Student: What is the target?

Tutor: A DnaJ-like heat shock protein from an unclassified Synechococcus, possibly just one domain.

Student: The target sequence is: MYAPIDRMIGEVINPFPAQFKALSADPYDDELMEAFCSYLETSSRKMERVKTLFQSLPTPASARGFGLSVYHCLSEVEDALAELERYTMGYVDNYLHDGREMLREAKQRRKRLQDERRRLDIL

The starting minibinder is: MSQAEKNFIKAFKAYLKALDELVEAFEEVGGDLEALRRTEAYKRYVEVSNMLAHAYSMYIEDRARRRRLGL

Backbone model:
Amino acid sequence: MYAPIDRMIGEVINPFPAQFKALSADPYDDELMEAFCSYLETSSRKMERVKTLFQSLPTPASARGFGLSVYHCLSEVEDALAELERYTMGYVDNYLHDGREMLREAKQRRKRLQDERRRLDIL
Amino acid sequence: MSQAEKNFIKAFKAYLKALDELVEAFEEVGGDLEALRRTEAYKRYVEVSNMLAHAYSMYIEDRARRRRLGL
């Protein structure tokens, strides 16, 4: 995983457990939901900006596979954010469940990419 | 490990470092792609990307030769 991108992904993913706990405790708190919506919007813009950079960069063929894996991780985070945004619009429990599952998948891919980078650095 | 493989790994590590620095420069210019392209980080990214492409080509040719010779 590219170190600055990994930091950005962590900044997006790491606050979610506390946010989900707070929403579960009081799902009718308008201020809490508004803060959650604002967080989703800010995080989505951050992820889109990084994806746009990746789409714009000339990438040598030998690095394409690694770059594609990073792009997939960013896309999984972005998809999770979009699903959670749908939850905030209609309060459909399936959107919340699916968004949380997508975050879990993104976290697993992030972990694999971190491990891959560490293995390469040791060579 | 062959010398060609060692050279490729070194070039790939340099590429990853250049990309890390490029992402940091992208944040420093506020996400402006046109401004990014004018930075020294972008120039170095392009240079290191070209070096990686060359090292990869040499590595692939060496690997193919070794397989043909049973090495």

Where is the site?

Tutor: It spans the target's N-terminal region, the helices and loop from Arg49 to Phe66, and the C-terminal end from Arg117. All structures and binding effects here are computed estimates that only experiments could confirm.

Student: The first trial is F26W with Y45W. Binder Phe26 touches target Arg49 and Leu53; Tyr45 touches target Leu57 and hydrogen-bonds to Pro58's backbone. What is the expected outcome?

Tutor: Binding is likely impaired, so the start remains the incumbent, our best so far. Trp26 adds target Val50, but Trp45 loses the hydrogen bond and binder Leu33 loses its contacts, perhaps outweighing that gain.

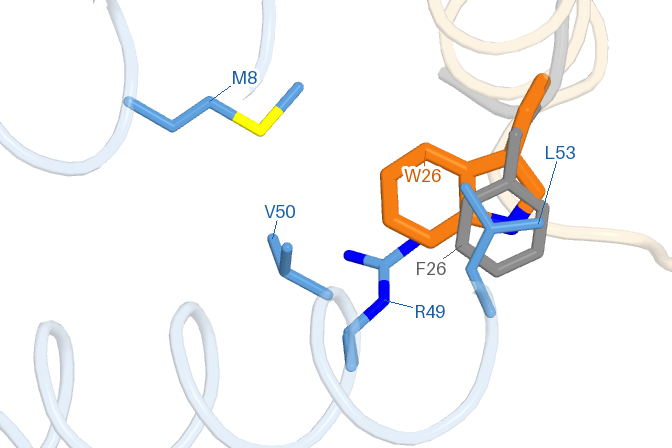
F26W near target Arg49, Val50 and Leu53, with the old side chain gray, the new one orange and target residues blue. In every panel, a dashed line is a polar contact in that particular model; the description keeps to bonds found in a majority of the models.

Student: Can I order Y15N with F26Y without risking binding? Tyr15, in helix 1, rests against target Pro60 and Ala63.

Tutor: No, predicted binding drops sharply. No reliable pose emerges, so any reason is a guess, but asparagine may be too small and polar to cover that nonpolar patch.

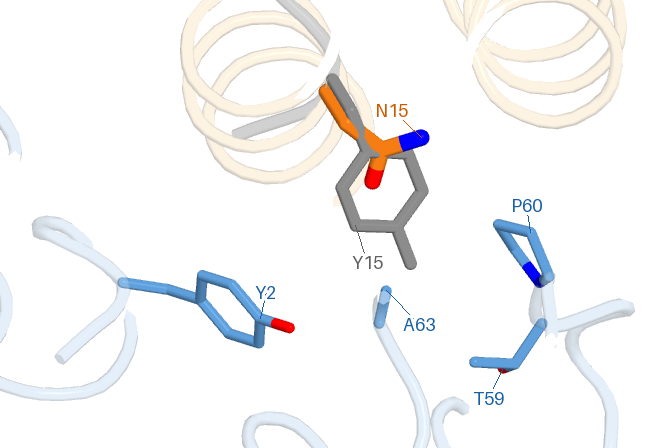
Y15N, laid onto the incumbent's pose, near target Thr59, Pro60 and Ala63.

Student: Should I prioritize L36M with Y45M? Leu36, in helix 2, grazes target Leu53; Tyr45, in helix 3, holds the target's Leu57–Pro58 loop.

Tutor: No, modelled binding falls steeply. Met36 settles against target Leu53, but Met45 makes no lasting contact. Losing both tyrosine's ring and its hydrogen bond probably hurts.

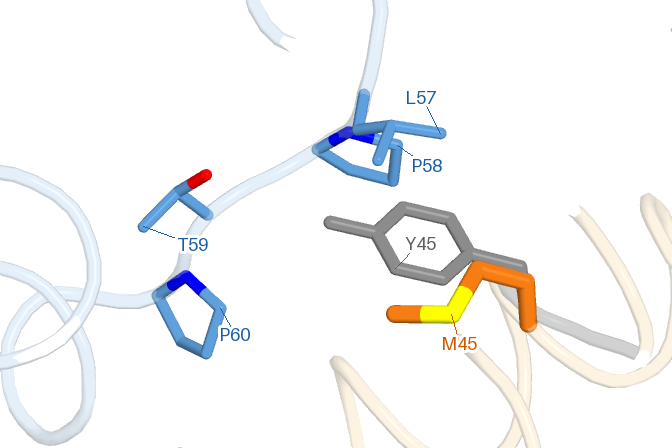
Y45M beside target Leu57, Pro58 and Pro60.

Student: What is expected of E24L with A53N? Glu24 lies against target Pro4; Ala53 has no regular partner.

Tutor: Binding likely improves, and this becomes the incumbent. Leu24 keeps target Pro4, and Asn53 reaches target Pro60. Leucine may suit proline's nonpolar ring better than a charged group does, though either edit could be responsible.

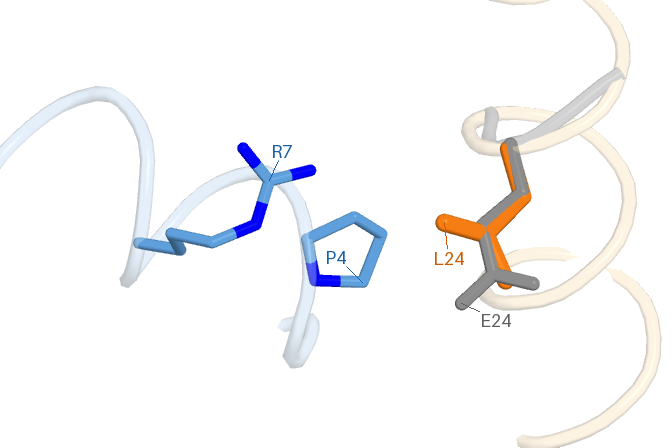
E24L near target Pro4 and Arg7.

Student: Is D20H with G30F safe to order? Asp20 forms a salt bridge with target Arg117, hydrogen-bonds to Ala3's backbone and touches Tyr2 and Pro4. Gly30, in a loop, brushes target Arg49.

Tutor: No, a large drop is predicted. His20 keeps only target Pro4, and Phe30 finds no partner. Histidine lacks the negative charge that pairs with arginine, a plausible cause.

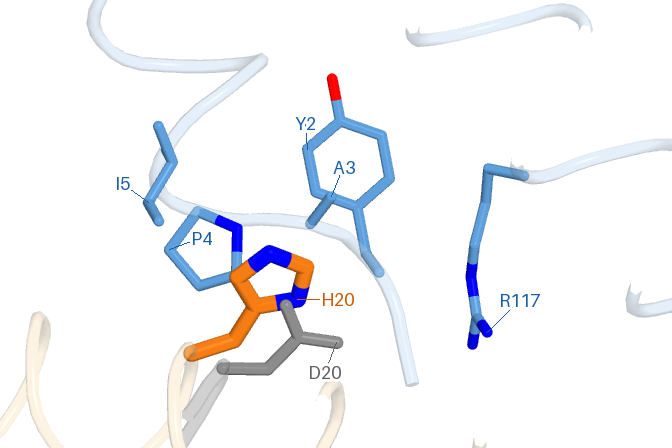
D20H near target Ala3, Pro4 and Arg117.

Student: Does F12I with L22F deserve priority? Phe12 sits against target Ala63 and Leu120, and Leu22 against target Leu57.

Tutor: No, computed binding is far weaker, with no trustworthy pose. Isoleucine might underfill the first spot, or phenylalanine crowd the second.

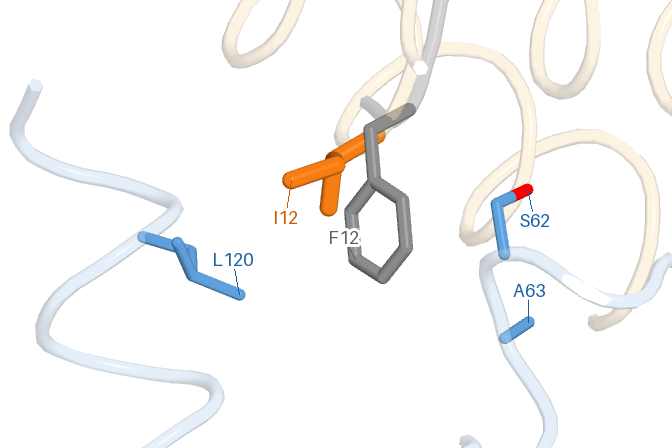
F12I near target Ser62, Ala63 and Leu120.

Student: How should L24S with G30M compare? Leu24 covers target Pro4, while Gly30 skims target Arg49.

Tutor: Binding is likely weaker than the incumbent's. Ser24 hardly reaches target Pro4, suggesting lost nonpolar cover, and Met30, like Phe30, stays off the target.

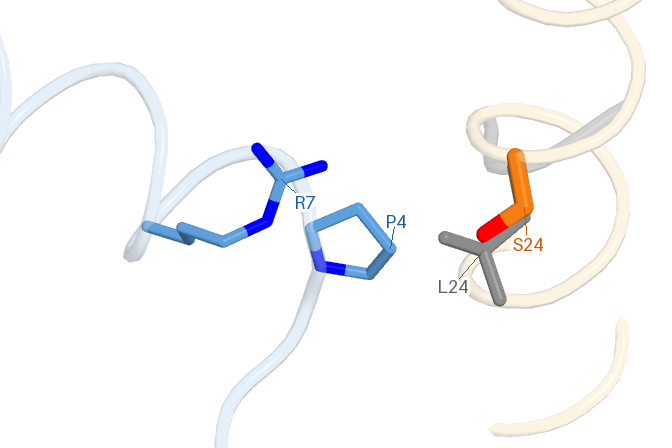
L24S near target Pro4 and Arg7.

Student: Can I safely order K13W with E27Y? Lys13 hydrogen-bonds to the backbone of target Asp121 and Leu123. Glu27 pairs with target Arg7 and touches Met8.

Tutor: No, expect a steep loss. Trp13 lies against target Arg117, Leu120 and Asp121, bonding to Leu120's backbone, while Tyr27 shifts to target Arg49 and Val50. The new packing apparently cannot replace the original polar contacts.

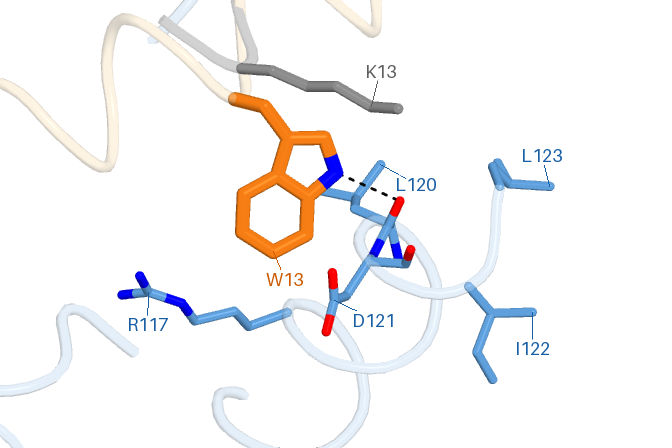
K13W near target Arg117, Leu120, Asp121 and Leu123.

Student: Should F12Y with R37G be a priority? Phe12 contacts target Ala63 and Leu120; Arg37, in helix 2, only brushes target Ser56.

Tutor: Yes, predicted binding rises, making this the incumbent. Tyr12 keeps both partners and Gly37 has none. Binder Val23 gains target Met8, while Lys13 lets go of target Asp121. These contacts don't clearly explain the gain.

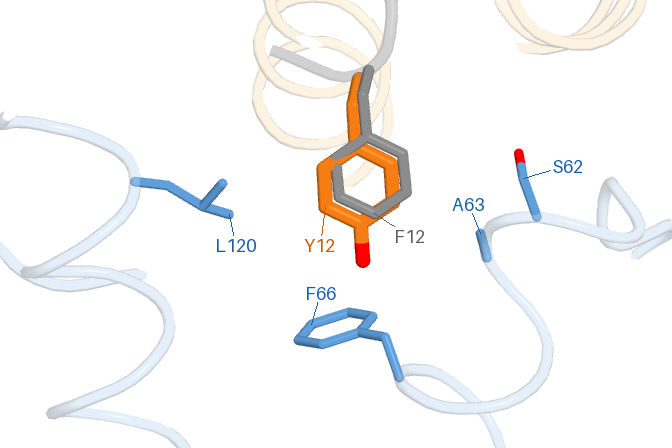
F12Y near target Ala63, Phe66 and Leu120.

Student: What is the forecast for F8H with I60L? Phe8 leans on target Ser62; Ile60 has no stable target contact.

Tutor: Binding likely improves, so both edits join the incumbent. His8 adds a hydrogen bond to target Ser62, and binder Asn53 and Tyr56 engage target Ala61. A polar ring plausibly suits serine's hydroxyl, though Leu60, still off the target, could help indirectly.

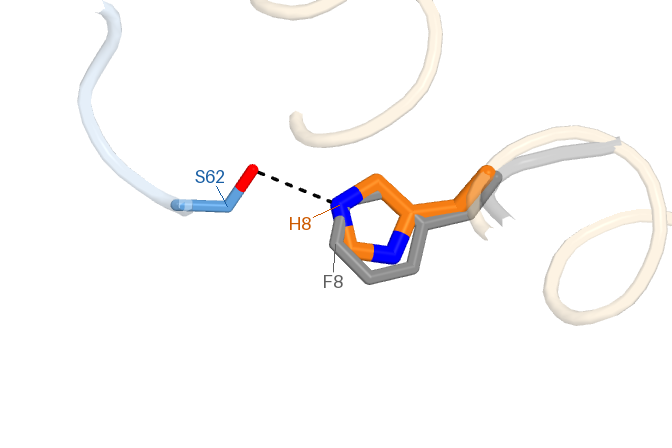
F8H beside target Ser62.

Student: Could I order Y12V with K13N without worry? Tyr12 touches target Ala63 and Leu120; Lys13 now bonds to the backbone of target Leu120 and Leu123.

Tutor: No, modelled binding falls a long way. Both replacements merely graze the target's C-terminal end, and Lys13's hydrogen bonds vanish. They are probably too short.

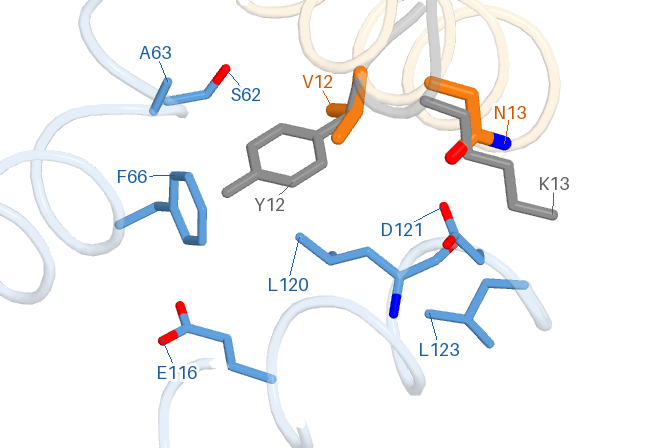
Y12V and K13N near target Ala63, Leu120, Asp121 and Leu123.

Student: Would you prioritize S49I with Y56V? In helix 3, Ser49 touches target Pro60, and Tyr56 covers target Ala61 and Ser62.

Tutor: No, predicted binding is much weaker. Ile49 adds target Pro58, but Val56 scarcely reaches target Ser62, and binder His8 loses that serine too. Tyrosine's ring may support this whole corner.

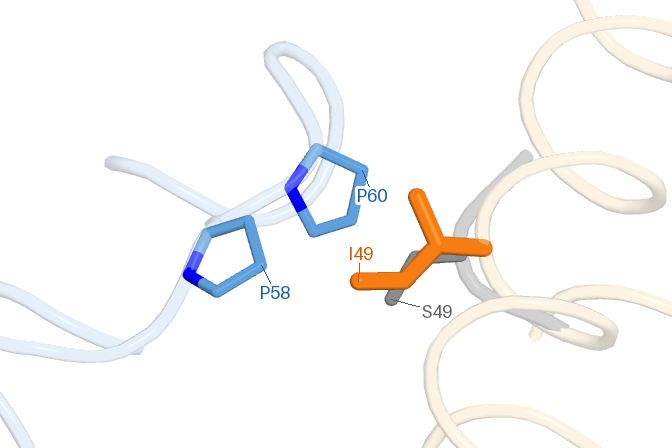
S49I beside target Pro58 and Pro60.

Student: What about H8L with F26V? His8 bonds to target Ser62; Phe26 spans target Arg49 and Leu53.

Tutor: Binding is likely badly impaired. Leu8 disengages, Val26 keeps only target Leu53, and helix 3 loses target Ala61. Leucine cannot replace the hydrogen bond, and valine probably lacks reach.

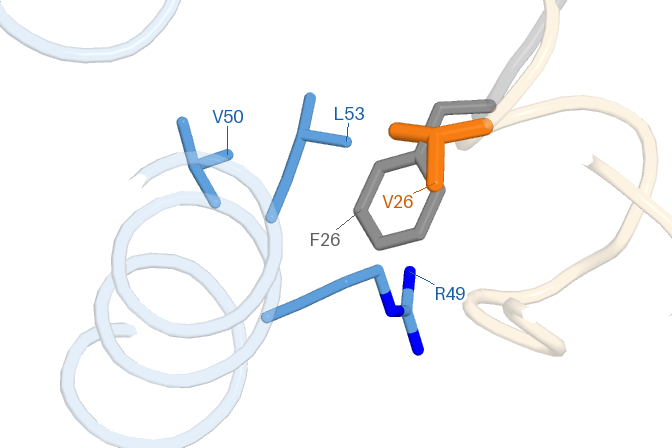
F26V near target Arg49, Val50 and Leu53.

Student: Can I order Y15L with Y56V and keep binding? These tyrosines cover target Pro60 and Ala63, and Ala61 and Ser62, respectively.

Tutor: No, the predicted drop is large, and no dependable pose appears. Removing two rings may leave this stretch of the target too bare.

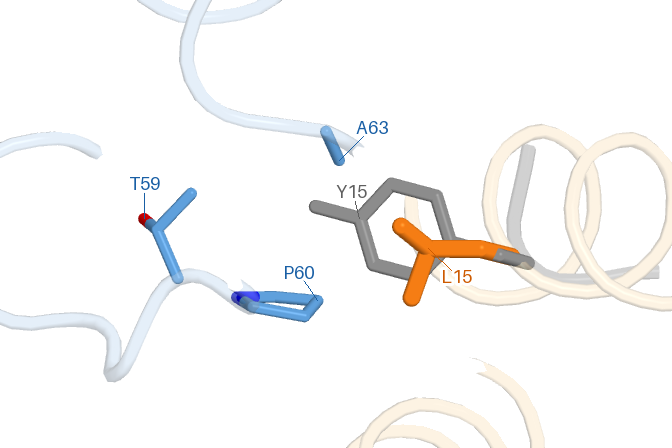
Y15L near target Thr59, Pro60 and Ala63.

Student: Is F26I with L33A worth prioritizing? Phe26 touches target Arg49 and Leu53; Leu33, in helix 2, touches target Leu53 and Ser56.

Tutor: No, computed binding falls. Ile26 retains only target Leu53 and Ala33 loses contact, so thinner packing on that target helix is the likely cost.

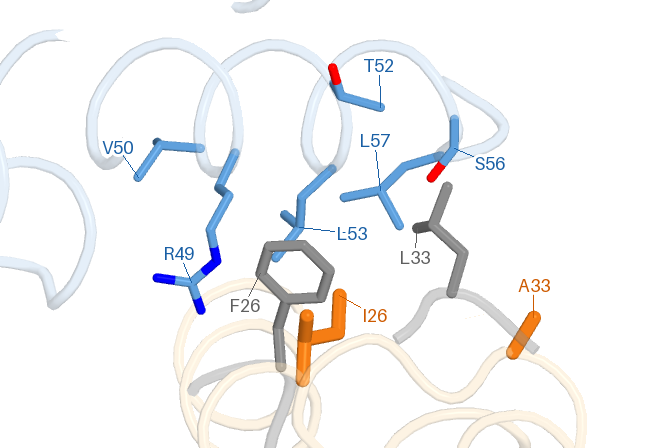
F26I and L33A near target Arg49, Leu53 and Ser56.

Student: What is expected of H8F with F26M? His8 again starts bonded to target Ser62, and Phe26 against target Arg49 and Leu53.

Tutor: Binding is likely far weaker. Phe8 touches target Ser62 without the hydrogen bond, and binder Tyr56 loses target Ala61. Met26 keeps both partners and adds target Val50. The missing bond may matter, as may methionine's greater flexibility.

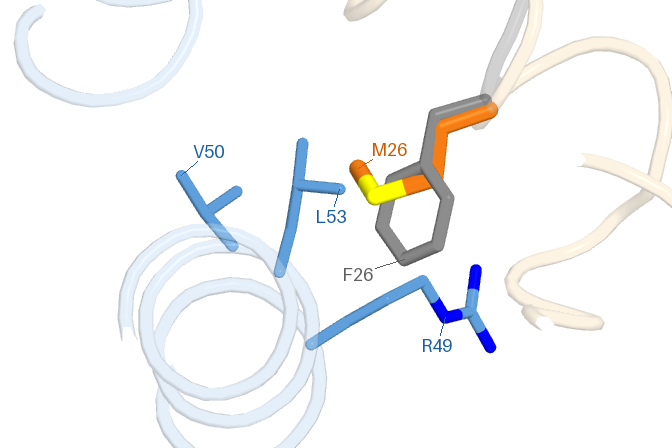
F26M near target Arg49, Val50 and Leu53.

Student: Which design is best overall?

Tutor: The incumbent carrying E24L, A53N, F12Y, R37G, F8H and I60L. Its modelled interface is confident, and its predicted binding is far better than the start's.

Its sequence is: MSQAEKNHIKAYKAYLKALDELVLAFEEVGGDLEALGRTEAYKRYVEVSNMLNHAYSMYLEDRARRRRLGL

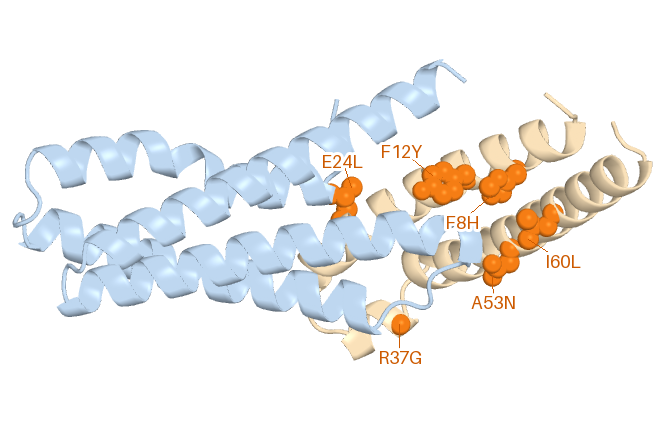
The final complex, with the target pale blue, the binder pale orange and side chains that differ from the start as orange spheres.

Student: What does this target want from a binder?

Tutor: The predictions favor broad packing from helices 1 and 3, secured by polar contacts, although paired edits leave each residue's share uncertain.

For packing, they favor aromatic rings: Tyr12 against target Ala63 and Leu120, Tyr15 against target Pro60 and Ala63, Phe26 against target Arg49 and Leu53, and Tyr56 against target Ala61 and Ser62. Leucines at binder positions 22, 24 and 33 cover target Leu57, Pro4 and Leu53, respectively.

For polar contacts, they favor acidic Asp20 and Glu27 opposite target Arg117 and Arg7, and His8 opposite target Ser62. Lys13, Tyr45 and Asn53 supply hydrogen bonds to the target's backbone.

They argue against shrinking the aromatics, enlarging binder Gly30, or trading salt bridges and hydrogen bonds for bulk. Extra contact alone is no assurance of better predicted binding.